# A nanobody against a bacterial GIY-YIG domain protein

The target was a bacterial protein containing a GIY-YIG domain, and the sequence used may represent just one domain of it.

Target sequence: MYYVYVLKNEEGELYIGQTSDLKARLKAHNEAKNRSTRGHRWEVVYYEAYKAKEDALDRERQLKKHGQAKRWLKQRIARSLQSST

Starting nanobody (VHH, 121 residues): QVQLVESGGGLVQAGGSLRLSCAASGFTYPILDTHWYRQAPGKEREWVAAISSSGGDTHYADSVKGRFTISRDNAKNTVYLQMNSLKPEDTAVYYCNVWTGLSENMERAYWGQGTQVTVSS

Predicted structure:
């Protein structure tokens, strides 16, 4: 499976990414192995799973464009975005 | 420094109207979508409305569709919530929630302190 995921940190920053191994990717983000996410504690607040990699890549691209898809997602997961756990 | 100032709340009779404002200043990154949330006493904060960075796309919760209108004036970096036909159920603290784009993969949210809206019967 291929995952499109959303992370949130303690500062209220969101990160959008794509991976085939979500646990390993989250560990890498939290171990400061990625410069864009280094120095923060990240939690997964949302993910989608796709059987086809290109479907996941298309969805990741759609969410990164700061368009309607991302706005609808923020509404859909509004409670998860406000969680402190 | 970054500031979000909400205003326009108050006490109003049922059927009345209020216009909330959320004025943004001190942002160094582009301001993207802005949302309004509300929280009634003893309840979870709930989403109310959203507007795109350009103002061209708007969305509303079903409970406010047809009564509330979100708009923006980008020259003033201000987002408005026009609330018409107010009901006692609309009583809440209203918060603006502003997003900025840090990079292709990252955004950051900022929250205002809230403005109280009280609708009496």

The site had two parts on the target: a strand running from Gly12 to Ile16, with Glu11 and Trp42 in nearby loops, and a largely helical stretch from Lys64 to Gln82, rich in lysine and arginine. The nanobody's CDR3 lay along the strand, while CDR1, CDR2 and part of the framework faced the helical region. Residues were numbered sequentially along each chain, without an antibody numbering scheme.

All structures and effects came from comparing computed models of the complex, and none was measured. Each mutant was made from, and compared with, the best design up to that point, called the parent.

## CDR3 beside the target's strand and Lys64

The first mutant carried Arg108Val. In the parent, this CDR3 arginine formed a salt bridge with the target's Glu11 and packed against its Glu13. The substitution was expected to hurt badly, and the mutant could not be placed reliably on the target. A short, neutral valine probably lacked both the reach and the positive charge that suited this acidic patch.

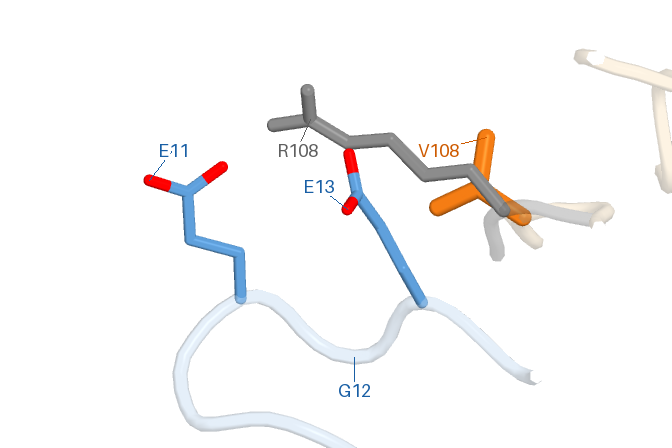
Arg108Val beside the target's Glu11, Gly12 and Glu13, with the old side chain in gray, the new one in orange and target residues in blue. The close-ups each come from a single predicted structure, whose polar contacts are dashed; the text follows the consensus of the predictions, so the two can differ.

Ala109Gly removed the methyl group from a residue whose backbone hydrogen-bonded to that of the target's Gly12. It was expected to make little difference, and the parent stayed. Glycine kept the hydrogen bond, although the nanobody's Trp111 lost contact with the target's Gln82. The methyl group appeared dispensable, as might be expected for a contact made through the main chain.

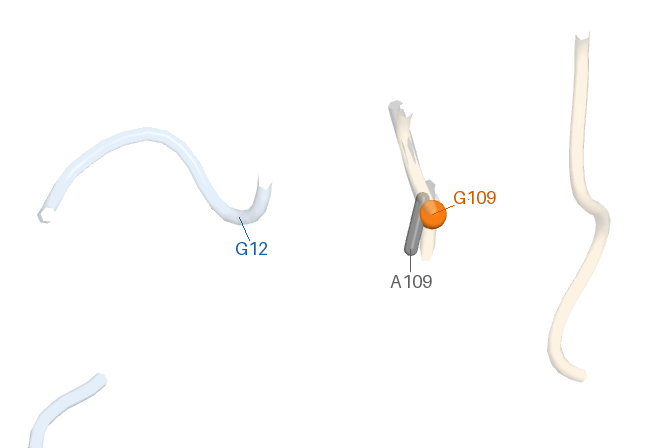
Ala109Gly next to the target's Gly12.

Glu104Asp shortened a CDR3 side chain that rested against the target's Lys64. The predicted effect was negligible, so the parent was retained. Aspartate only grazed the lysine, which suggested that close packing here contributed little.

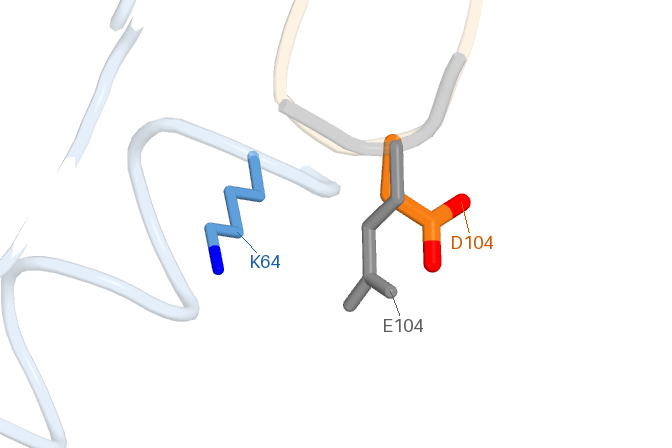
Glu104Asp near the target's Lys64.

Ala109His put an imidazole ring on the residue paired with the backbone of the target's Gly12. This was expected to hurt, and no dependable binding arrangement emerged. Since glycine had been tolerated, bulk was the likely problem: a ring may not have fitted where the two backbones came so close.

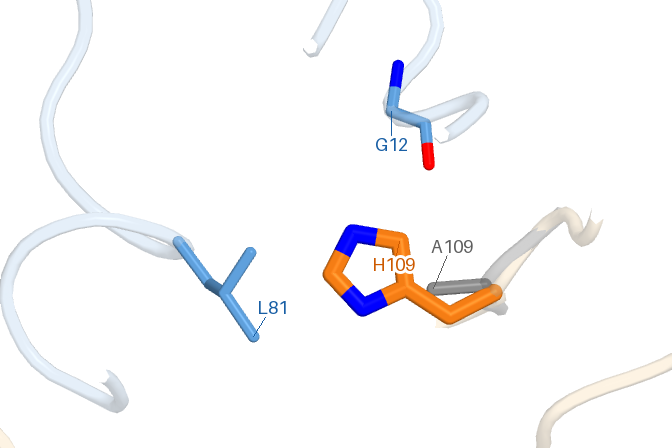
Ala109His with the target's Gly12 and Leu81.

## CDR3 and CDR1 from the strand to the helical face

Asn105Trp and Arg108Asn were introduced together. The nanobody's Asn105 had packed on the target's Tyr15 and Lys64 and hydrogen-bonded to the backbone of Ile16 through both its main chain and its side chain, while Arg108 had met the target's Glu11 and Glu13. The pair was expected to hurt severely, leaving the position of the nanobody uncertain. Tryptophan could not be expected to copy the small amide's bonding geometry, and asparagine at 108 removed a positive charge. Either could have been responsible.

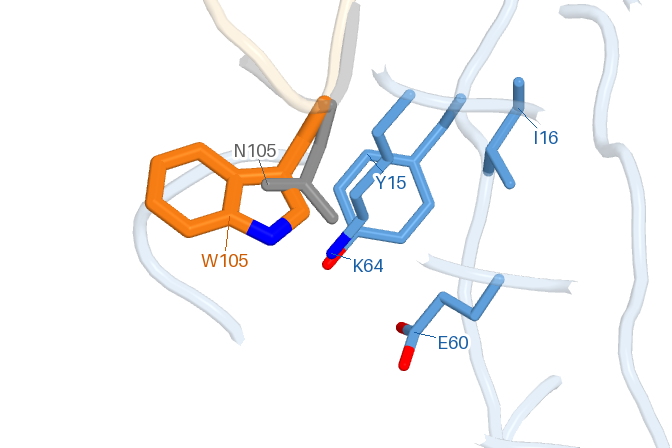
Asn105Trp among the target's Tyr15, Ile16, Glu60 and Lys64.

Another double mutant combined Leu32Asp in CDR1 with Met106Tyr in CDR3. The leucine had leaned on the target's His66, and the methionine had lain against its Glu13, Tyr15 and Trp42. These substitutions were expected to hurt greatly, and the model gave no trustworthy complex. A rigid tyrosine ring may have fitted poorly where flexible methionine had settled, but its effect could not be separated from that of the aspartate.

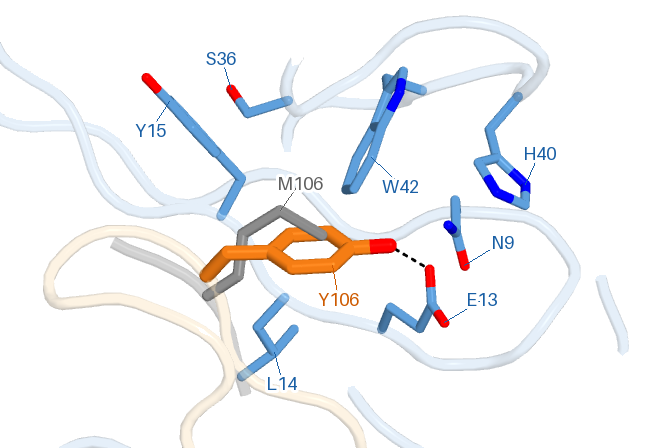
Met106Tyr with surrounding target residues, including Glu13, Tyr15 and Trp42.

Glu107Val altered a residue that spanned both parts of the site. Its backbone paired with the target's Leu14, and it also hydrogen-bonded to His66, packed on His66 and Lys70, and formed salt bridges with Lys70 and Lys74. The change was expected to hurt heavily. No reliable placement was found, plausibly because valine left the target's lysines without their acidic partner.

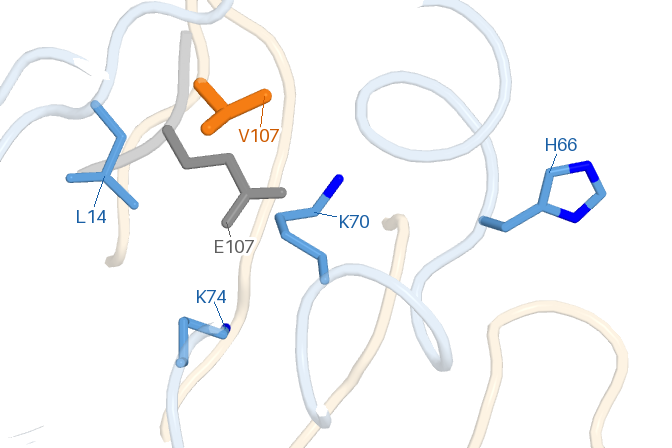
Glu107Val facing the target's Leu14, His66, Lys70 and Lys74.

Trp99Tyr and Gly101Arg were made together in CDR3. The tryptophan had packed on the target's Leu14, Lys74 and Leu81, whereas the glycine had no consistent contact. The combination was expected to help, and this mutant became the parent. Tyr99 still packed on the target's Leu14 and Lys74 but no longer reached Leu81, and Arg101 brushed the target's Lys64 and His66. These contacts did not clearly explain the gain, and neither substitution was tested alone.

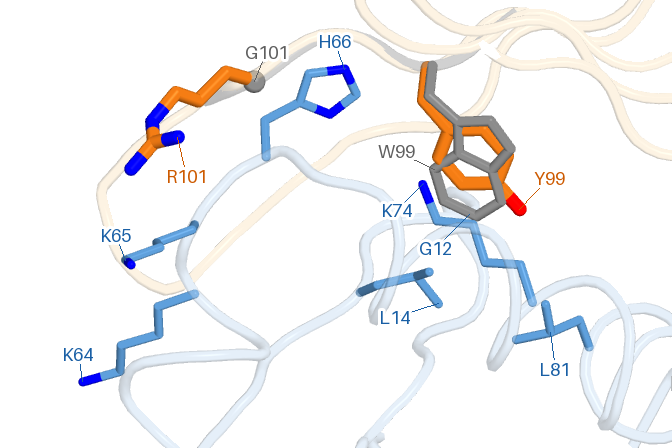
Trp99Tyr and Gly101Arg with nearby target residues, including Leu14, Lys64, His66, Lys74 and Leu81.

## The acidic patch at the target's Glu11 and Glu13

In the new parent, Arg108 still bridged to the target's Glu11 and packed on its Glu13. Arg108Tyr, which exchanged it for an aromatic residue, was expected to hurt badly. The resulting complex was too uncertain to interpret. Tyrosine was large but uncharged, so size alone evidently could not replace a flexible, positive side chain.

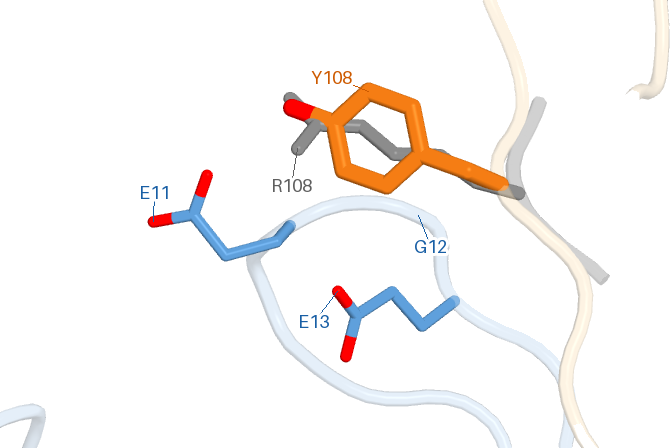
Arg108Tyr, laid onto the earlier design's pose, beside the target's Glu11, Gly12 and Glu13.

Arg108Lys offered a different basic group to the same target residues, Glu11 and Glu13. It was expected to help and was carried forward alongside Tyr99 and Arg101. Lysine packed on Glu13 but made no salt bridge with Glu11. Elsewhere, the nanobody's Glu104 gained a salt bridge with the target's Lys64 and a backbone hydrogen bond to His66, and its Met106 picked up contact with the target's Ser36. A long, positive side chain therefore seemed to matter more than the particular bridge to Glu11, and the slimmer lysine may have let the loop settle better.

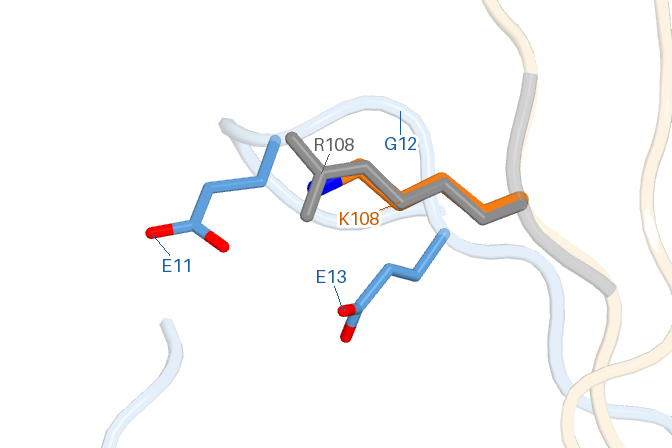
Arg108Lys beside the target's Glu11, Gly12 and Glu13.

## The basic helical face and the middle of CDR3

Asp33Tyr replaced a CDR1 residue that packed on the target's Arg71 and formed a salt bridge with its Lys74. The substitution was expected to hurt considerably, and the nanobody no longer had a well-defined position. Removing a negative charge from this basic surface, while adding a bulky ring, was the probable cause.

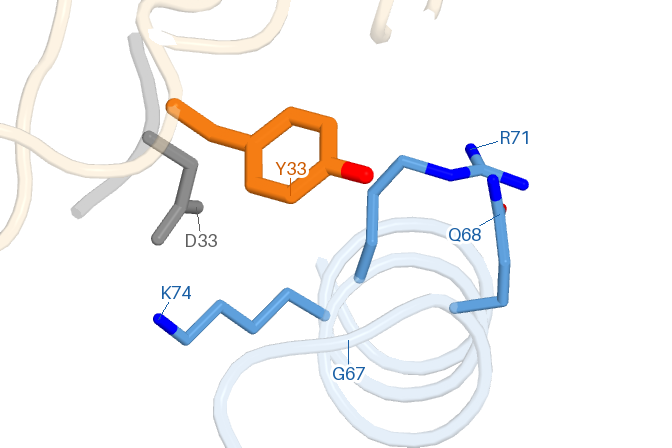
Asp33Tyr opposite the target's Gly67, Gln68, Arg71 and Lys74.

Leu102Gly removed a CDR3 side chain that packed on the target's Glu13. This was expected to hurt by a wide margin. Glycine made no lasting contact, and the loop's other interactions shifted. The nanobody's Glu104 lost its contacts with the target's Lys64 and His66, while Arg101 hydrogen-bonded to His66, Asn105 packed on Lys64 and Lys108 bridged to Glu11. Those additions did not compensate. Leucine may have both covered the target's strand and held the loop in a shape that glycine left too flexible.

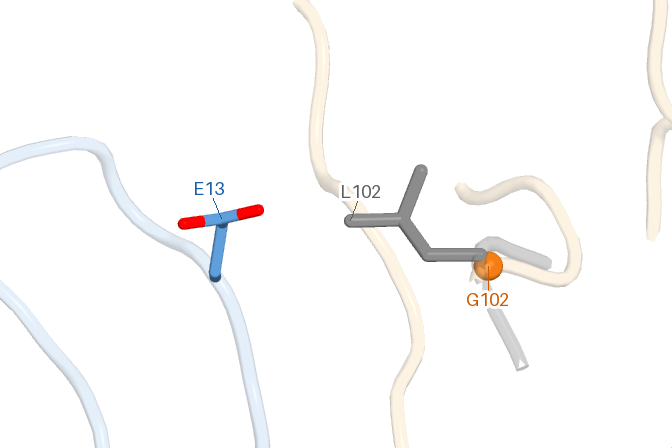
Leu102Gly near the target's Glu13.

Glu107Leu placed a hydrocarbon side chain where glutamate had paired with the backbone of the target's Leu14 and engaged its His66, Lys70 and Lys74. The change was expected to hurt severely, and no credible arrangement was obtained. Leucine came closer than valine to glutamate's length, so the shared outcome pointed toward the missing carboxylate.

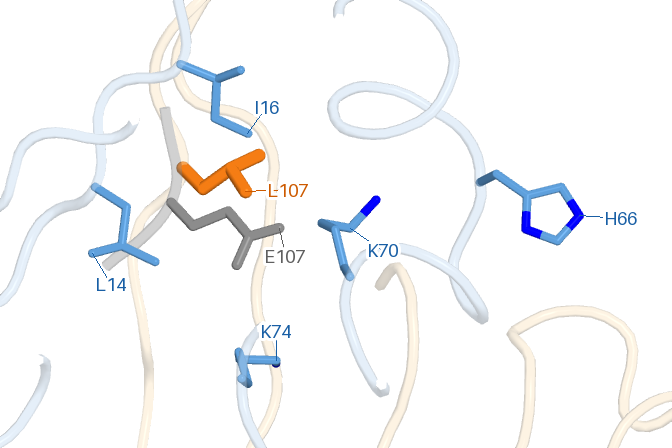
Glu107Leu among the target's Leu14, Ile16, His66, Lys70 and Lys74.

Glu104Ser removed the charge from a residue that, in this parent, packed and formed a salt bridge with the target's Lys64 and made a backbone hydrogen bond to its His66. It was expected neither to help nor to hurt appreciably, and was not kept. Serine preserved only the backbone bond, and the nanobody's Met106 lost contact with the target's Ser36. Together with the aspartate mutant, this suggested that the side chain at 104 mattered little, even when it made a salt bridge.

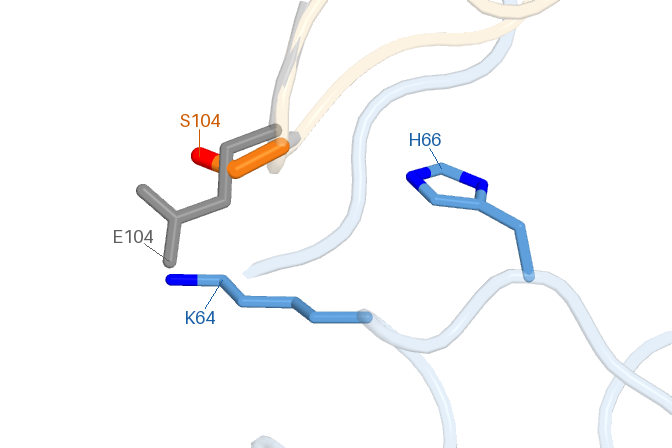
Glu104Ser near the target's Lys64 and His66.

Glu107Tyr tested an aromatic side chain at the position that met the target's Leu14, His66, Lys70 and Lys74. It was expected to hurt greatly, and again the placement of the nanobody was unreliable. Tyrosine could offer a hydrogen bond but no negative charge, which strengthened the inference that the target's lysines needed an acid here.

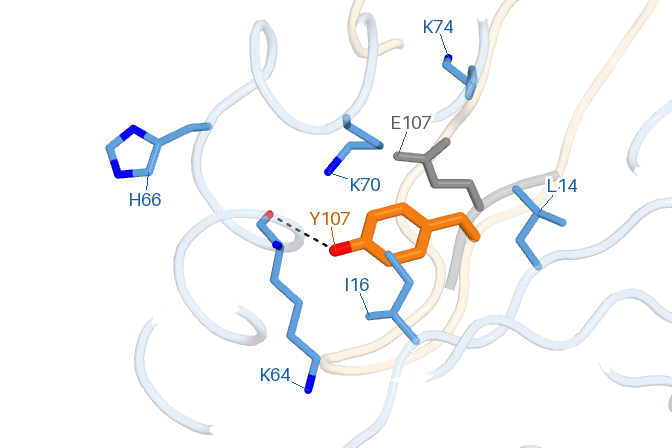
Glu107Tyr with the target's Leu14, Ile16, Lys64, His66, Lys70 and Lys74.

Leu32Glu put a carboxylate on the CDR1 residue that had packed on the target's His66. It was expected to help, and the mutant became the parent. Glu32 only lightly touched the target's Gly67 and Arg71, but the neighboring Asp33 gained a salt bridge with Arg71. The nanobody's Arg101 left the target's His66 and hydrogen-bonded to the backbone of Lys64, coming close to the like charge of Lys70, while Glu104 lost its bonds to Lys64 and His66. Extra negative charge probably suited this basic face. The result also cast suspicion on Met106Tyr in the earlier double mutant, though the shorter aspartate at 32 need not have behaved like glutamate.

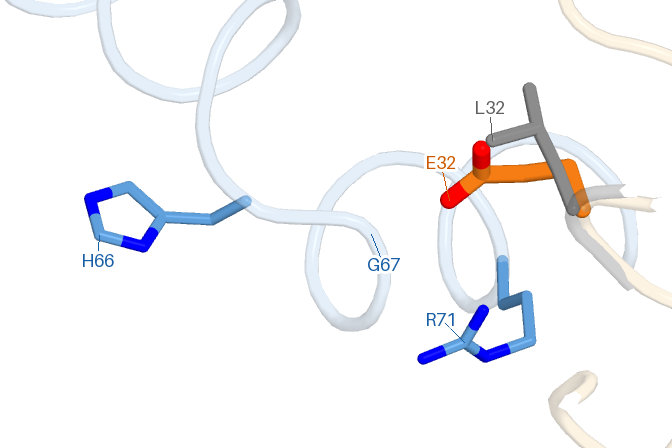
Leu32Glu beside the target's His66, Gly67 and Arg71.

## The complete interface

The best design carried Leu32Glu, Trp99Tyr, Gly101Arg and Arg108Lys. Its interface was modelled with confidence, and it was predicted to bind far better than the starting nanobody.

Final sequence: QVQLVESGGGLVQAGGSLRLSCAASGFTYPIEDTHWYRQAPGKEREWVAAISSSGGDTHYADSVKGRFTISRDNAKNTVYLQMNSLKPEDTAVYYCNVYTRLSENMEKAYWGQGTQVTVSS

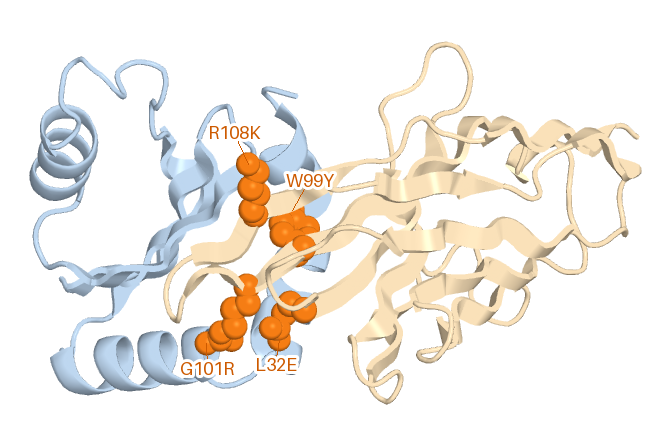
The whole final complex, with the target in pale blue, the nanobody in pale orange and the side chains that differ from the start as orange spheres.

The predictions favored a CDR3 whose backbone paired with the target's strand, joining Asn105 to the target's Ile16, Glu107 to Leu14 and Ala109 to Gly12. Along that loop they favored a small residue at 109, leucine over glycine at 102, and a long, positive side chain at 108, with lysine ahead of arginine. Asn105 and Met106 appeared worth keeping, and Tyr99 with Arg101 was preferred as a pair, though none of these was tested singly. Position 104 tolerated all the polar residues tried.

Against the target's basic face, the predictions favored acids: Glu107 for the target's Lys70 and Lys74, Asp33 for its Arg71 and Lys74, and Glu32 nearby. The nanobody's Asp57 also bridged to the target's Arg71, and His35, Tyr37, Trp47, His59 and Trp111 packed along the helical surface, but these were never varied. The changes to avoid, according to the models, were hydrophobic or aromatic replacements for the acids at 33 and 107, neutral residues at 108, bulk at 109 and loss of the side chain at 102.